The starting design was a 125-residue nanobody directed against a Uvs104 domain protein from Pseudomonadota, modelled with its CDR3 lying along a target strand and CDR1 and CDR2 resting on neighbouring residues. All structures and effects on binding described here were computed, not measured.

Target sequence: MPLEYLRAIERDALPILECVPENVDKLRVLNAAGMVEVQLAPVDAPVQTARVLCVTGLGCATLRAPSVPRSSPRPSLRIPEPIDSD

Starting design: QLQLQESGPGLVKPSETLSLTCTVSGGSISSSYLPWGWIRQPPGKGLEWIGHIDSNGNTEYNPSLENRVTISVDTSKNQFSLKLSSVTAADTAVYYCARIYRVILHSHGADADYRGQGTLVTVSS

A model of the two together, with the target as the first chain:
């Protein structure tokens, strides 16, 4: 959900003022992850808004990266004996 | 069914103050998690966010207008208002009151989930 929101705001011209509480919560998560620069409303305000200044380099890189498996190609030269007989 | 209605003079002389009121019906200003604000559309141009005020009285204004704009709320009348001082012909526009949920600060666009029908204000001698 936060990454979907990050994609939406990257398509828009920044900076923006976000007024929807659910989206401000997403921005708190993204800010803690270092993916956006954001100014948050005072903690004592009953109405919460956020000023989204930019998507960081980490945020941009995260949006461009596909889900890439971490495993490297392995040689298939040897098949070990089955050791598990459930 | 929240409804917003602008009211105020349609003609304002240069150097005077533009004053508009928005009356909210079908809901309470004080119960909203979203701010209440004003946007305008000059003839032939895009929408421009003017500013907004939340239910606690905290304001945000377009920096290009901030020295001339005041937005206030009267919860007892369920109204909020705009005052724009020292107007010129450049301030001629259709003015909308709205409940704002997002502002695009670079272009001064605003997104609203409820908006009035708009009122044309002409600045002319």

Numbering is sequential along each chain, and all mutations were in the binder. In CDR3, Y101, V103 and L105 formed backbone hydrogen bonds with target C19, L17 and P15, respectively. Salt bridges joined binder R102 to target D12 and binder E60 to target R51. CDR1 covered target C19 to P21, while CDR2 reached target P46 and V47.

The first trial changed E to T at position 60, the CDR2 partner of target R51. With this mutation, the predicted interaction stayed about as in the starting design. The variant could not be placed reliably, but the salt bridge seemed dispensable in this background.

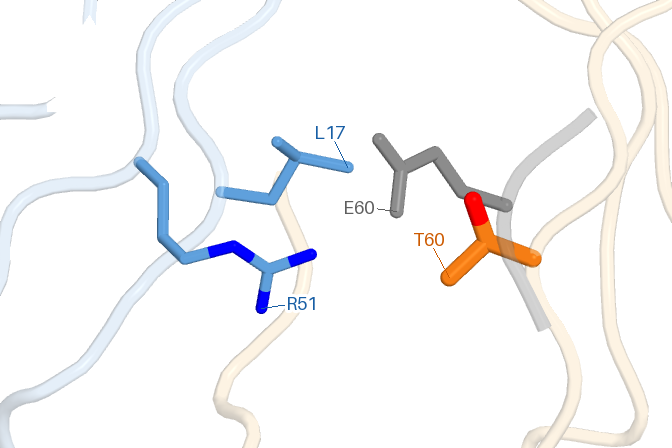
E to T at position 60 near target L17 and R51, with the old side chain gray, the new one orange and target residues blue. Here and below, any dashes link polar atoms that lie close in one sampled model; the text follows the consensus of the predictions, so the two can differ.

The second trial combined R to K at position 102, which had touched target D12 and I16, with L to W at position 105, which had lain against target P15, I16, L17 and R51. The pair was computed to be unfavorable. No dependable pose emerged, and either lysine's shorter reach or tryptophan's bulk could have been responsible.

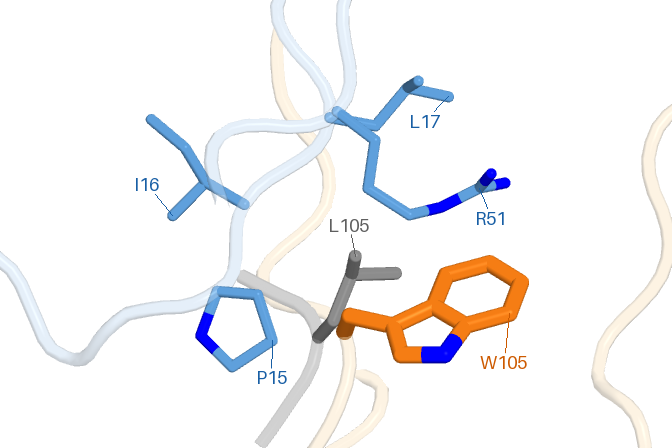
L to W at position 105, with target P15, I16, L17 and R51.

Next, I to F at position 100, which grazed target C19, accompanied L to Y at position 105, beside the target strand. The model expected binding to hold. Y105 kept the leucine's contacts and added a hydrogen bond to target R51, while binder R102 lost its salt bridge, so gain and loss may have cancelled.

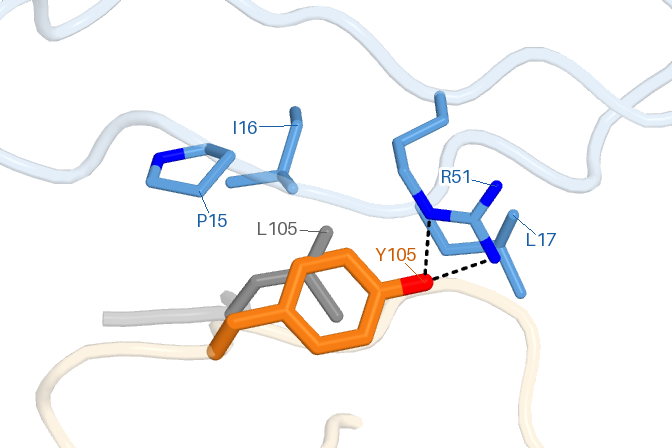
L to Y at position 105, with target P15, I16, L17 and R51.

In CDR1, L to W at position 34 enlarged a residue resting on target C19 and V20. According to the model, this probably impaired recognition. The resulting pose was uncertain, though the indole may have been too large for the space.

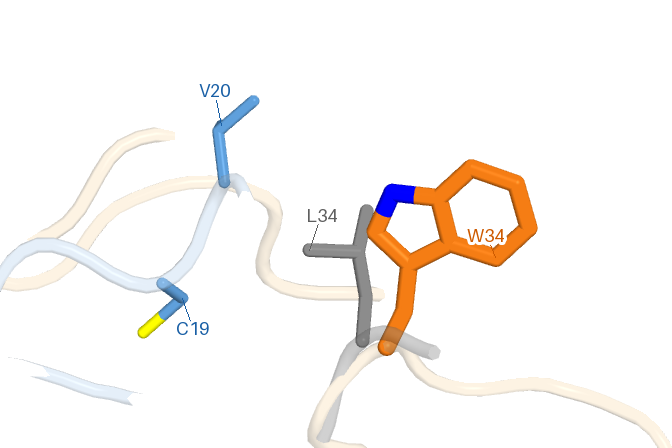
L to W at position 34, laid onto the earlier pose beside target C19 and V20.

Y to P at position 101 replaced a residue that paired with the backbone of target C19 and touched V20. Its predicted effect on binding was unfavorable. No reliable structure was obtained, but proline lacks an amide hydrogen and plausibly disrupted the pairing.

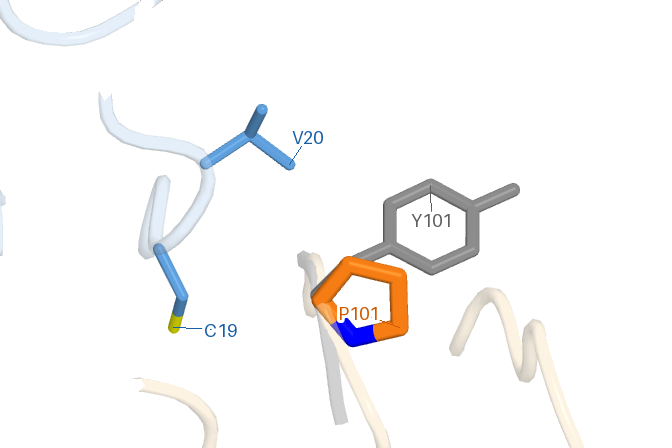
Y to P at position 101, with target C19 and V20.

L to I at position 105 reshaped the side chain spanning target P15 to L17 and R51. Once it was made, the modelled interaction was essentially preserved. I105 retained target P15 and I16 but lost L17 and R51, perhaps offset by new packing of binder H106 against target P15.

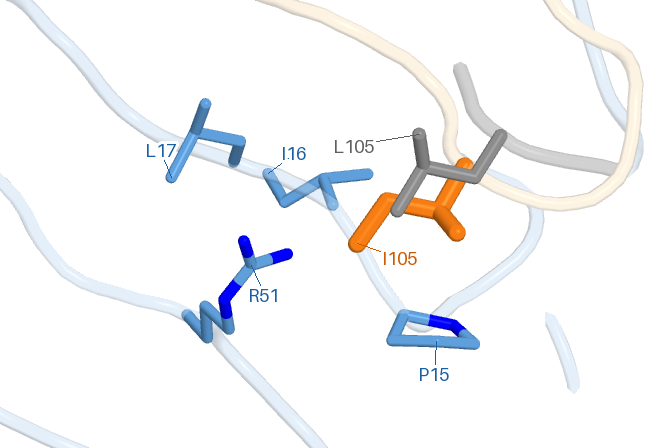
L to I at position 105, with the old binder laid onto the new pose near target P15, I16, L17 and R51.

The seventh trial paired Y to T at position 101, over target C19 and V20, with H to S at position 106, which skimmed target L14 and P15. The prediction was strongly favorable, and this variant became the current lead. T101 kept the same contacts and S106 remained peripheral, so the contacts did not explain the gain. Smaller side chains may have let CDR3 settle more easily, but neither mutation was tested alone.

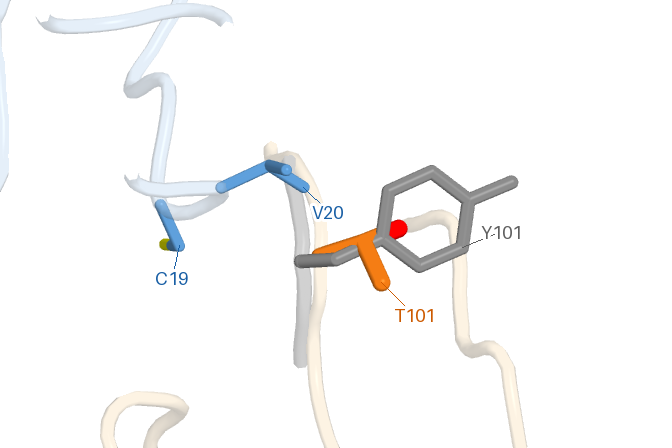
Y to T at position 101, with target C19 and V20.

On this background, I to F at position 100 was tried by itself, where isoleucine only brushed target C19. The model expected binding to fall sharply. The variant had no trustworthy pose; I100 may support the shape of CDR3 in a way that depends on its neighbours, since phenylalanine had been tolerated in the third trial.

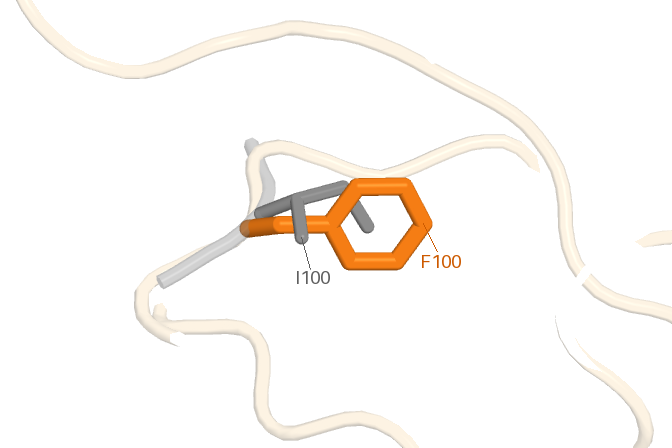
I to F at position 100, with no target residue close enough to draw.

Y to K at position 33, against target P21, was then combined with D to F at position 54, against target V47. In the model, the pair probably enhanced recognition, and both were carried forward. K33 still touched target P21 and F54 covered target V47 and T49, although binder E60 lost its salt bridge. A nonpolar partner plausibly suited the valine better than a carboxylate, but the two contributions were not separated.

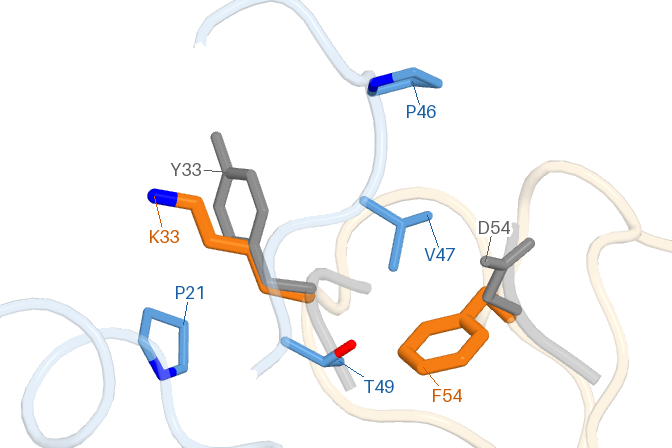
Y to K at position 33 and D to F at position 54, with target P21, P46, V47 and T49.

R to Y at position 102 removed the arginine that bridged to target D12 and lay on I16. The computed effect was strongly unfavorable. Y102 only grazed target L17 and E18, and new packing of binder I104 on target A13 apparently could not replace the arginine's charge and reach.

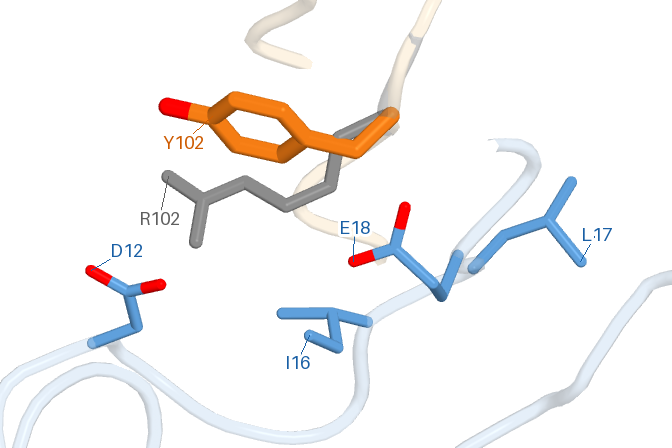
R to Y at position 102, with target D12, I16, L17 and E18.

P to Y at position 35 and T to F at position 101 altered residues that both met target C19. Once they were made, the predicted interaction was severely undermined. No pose was credible, but two added rings may have crowded the same patch.

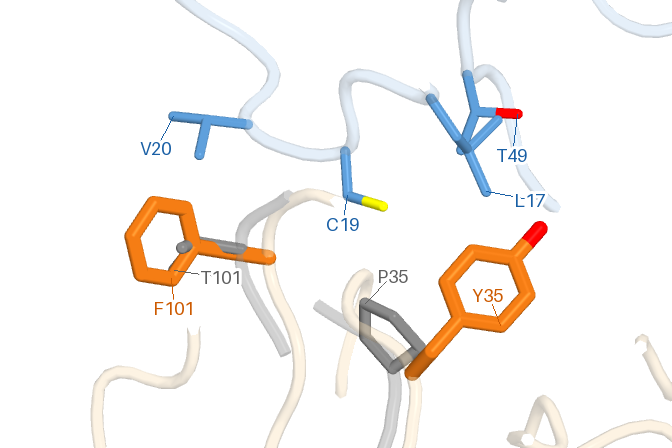
P to Y at position 35 and T to F at position 101, with target L17, C19, V20 and T49.

F to Y at position 54 added a hydroxyl to the ring lying on target V47 and T49. It had no appreciable predicted effect. Y54 touched the same residues, suggesting that the hydroxyl contributed little.

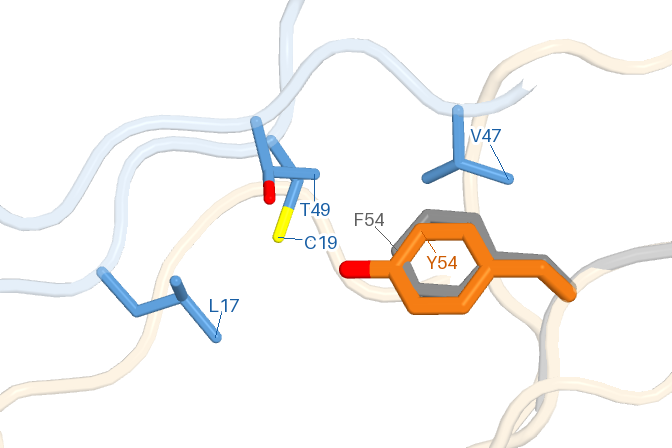
F to Y at position 54, with target L17, C19, V47 and T49.

T to Q at position 101 lengthened the side chain beside target C19 and V20. Binding was expected to hold. Q101 kept both contacts, while binder R102 and I104 gained packing on target E18 and A13, respectively. The tolerance probably reflected a hydrogen bond made through the backbone.

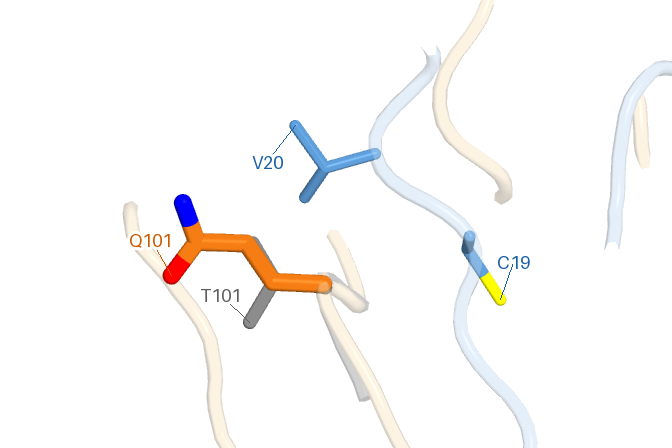
T to Q at position 101, with target C19 and V20.

F to I at position 54 exchanged the ring on target V47 and T49 for a branched aliphatic group. Per the model, this probably improved recognition, and the variant became the current lead. I54 packed against target P46 and V47, binder N56 reached target P46, and binder E60 regained its bridge to target R51. The more compact residue may have seated CDR2 more closely.

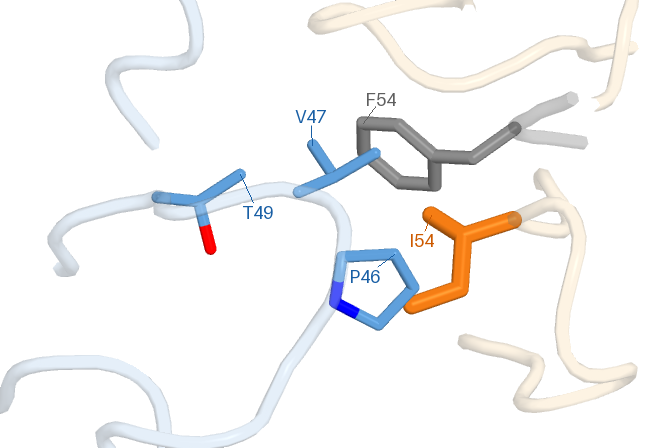
F to I at position 54, with target P46, V47 and T49.

E to Y at position 60, the partner of target R51, came with S to L at position 106, which lightly touched target A13 to P15. The modelled effect on binding was unfavorable. L106 rested on target P15, but Y60 found no stable contact, so the lost charge pair may have outweighed the added packing.

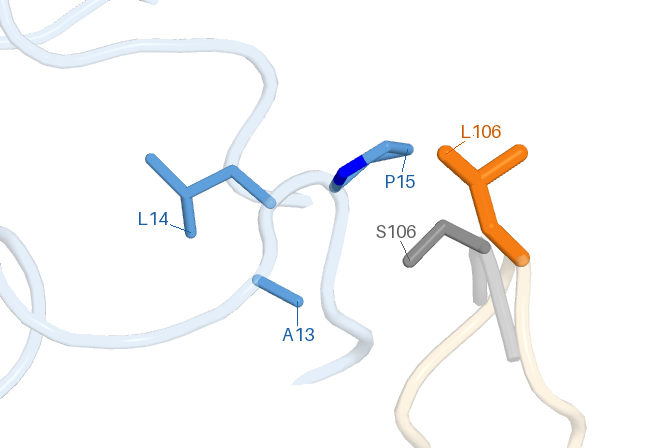
S to L at position 106, with target A13, L14 and P15.

E to Y at position 60 was also paired with N to S at position 56, which had rested on target P46. With both in place, the predicted interaction was greatly weakened. Y60 again lacked a steady partner, S56 scarcely reached target P46, and binder I54 lost that proline too, suggesting a general loosening of CDR2.

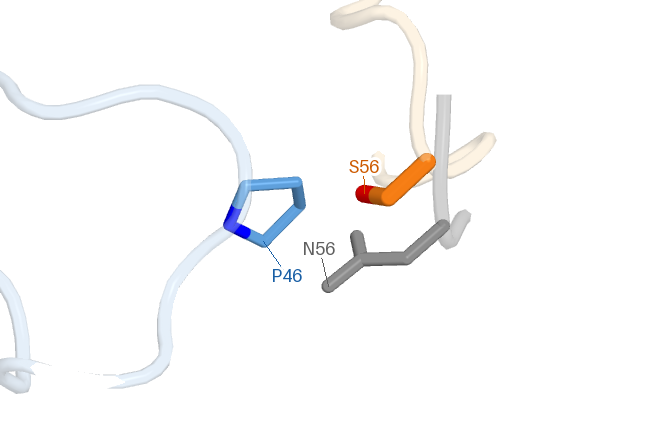
N to S at position 56, with target P46.

L to T at position 105, which spanned target P15 to L17 and R51, accompanied S to V at position 106, at the interface rim. The combination was computed to be unfavorable. T105 hydrogen-bonded to target P15 and R51 but no longer packed against I16 or L17, and V106 stayed marginal. Polar bonds may have been a poor exchange for nonpolar coverage.

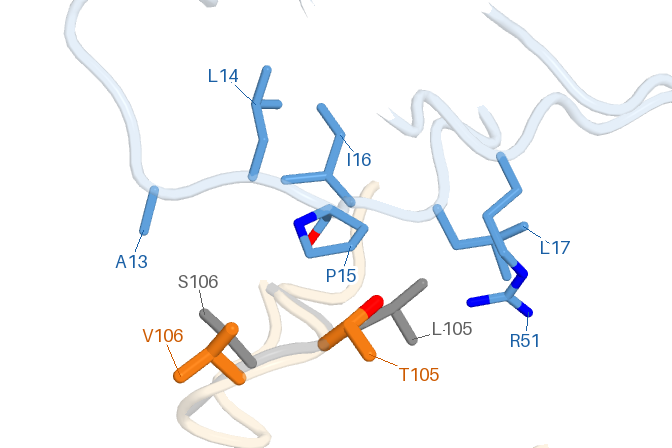
L to T at position 105 and S to V at position 106, with target A13 to L17 and R51.

I to Y at position 54, on target P46 and V47, was tried with T to D at position 101, on target C19 and V20. The model expected binding to fall steeply. The pose shifted, with Y54 on target V47 and T49 and D101 keeping the threonine's contacts. The ring probably cost something, given the earlier comparisons, and a charge beside nonpolar residues may have added to it.

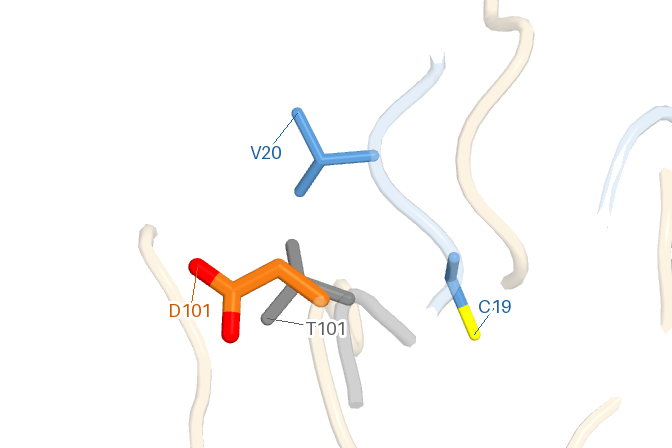
T to D at position 101, with target C19 and V20.

E to D at position 60 shortened the partner of target R51, while T to I at position 101 changed the residue over target C19 and V20. By prediction, recognition probably remained intact. D60 kept the salt bridge and I101 the backbone bond and packing, which likely explained the tolerance.

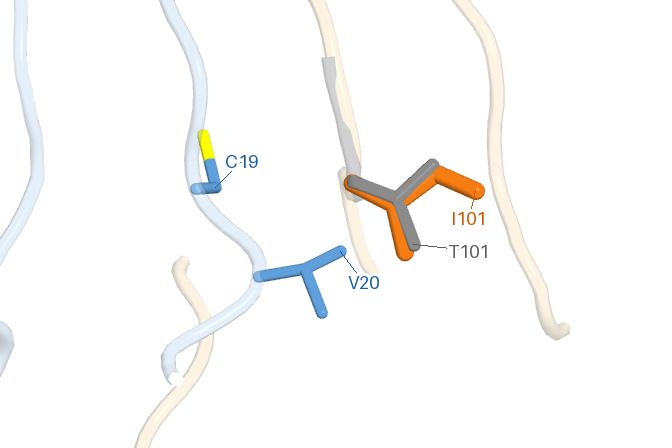
T to I at position 101, with target C19 and V20.

The best design overall was that of the fourteenth trial, differing from the start by K33, I54, T101 and S106. It had a confidently modelled interface and was predicted to bind far better than the starting design.

Final design: QLQLQESGPGLVKPSETLSLTCTVSGGSISSSKLPWGWIRQPPGKGLEWIGHIISNGNTEYNPSLENRVTISVDTSKNQFSLKLSSVTAADTAVYYCARITRVILSSHGADADYRGQGTLVTVSS

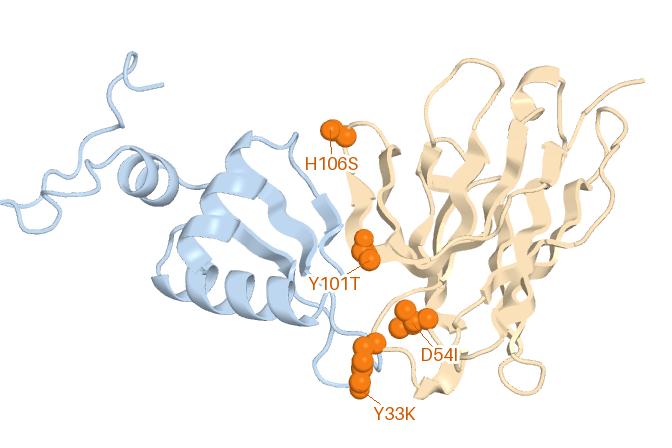
The final complex, with the target pale blue, the binder pale orange and side chains that differ from the start as orange spheres.

Taken together, the predictions favored a binder whose positions 101, 103 and 105 paired with the backbone of target C19, L17 and P15. Position 101 suited an uncharged, moderately sized residue such as T, Q or I, position 102 an arginine facing target D12, and position 105 a leucine or comparable side chain covering the strand. In CDR2, they favored compact, nonpolar I54 together with N56 on the target loop at P46 and V47, and an acidic residue at position 60 facing target R51, although the starting design had tolerated its loss. Binder L34, P35 and I100 were best left unchanged, and larger nonpolar residues at position 106 showed no benefit. The predictions argued against proline at 101, tryptophan at 34 and tyrosine at 102 and, less certainly because they came in pairs, against tyrosine at 35 or 60, phenylalanine or aspartate at 101, and threonine or tryptophan at 105.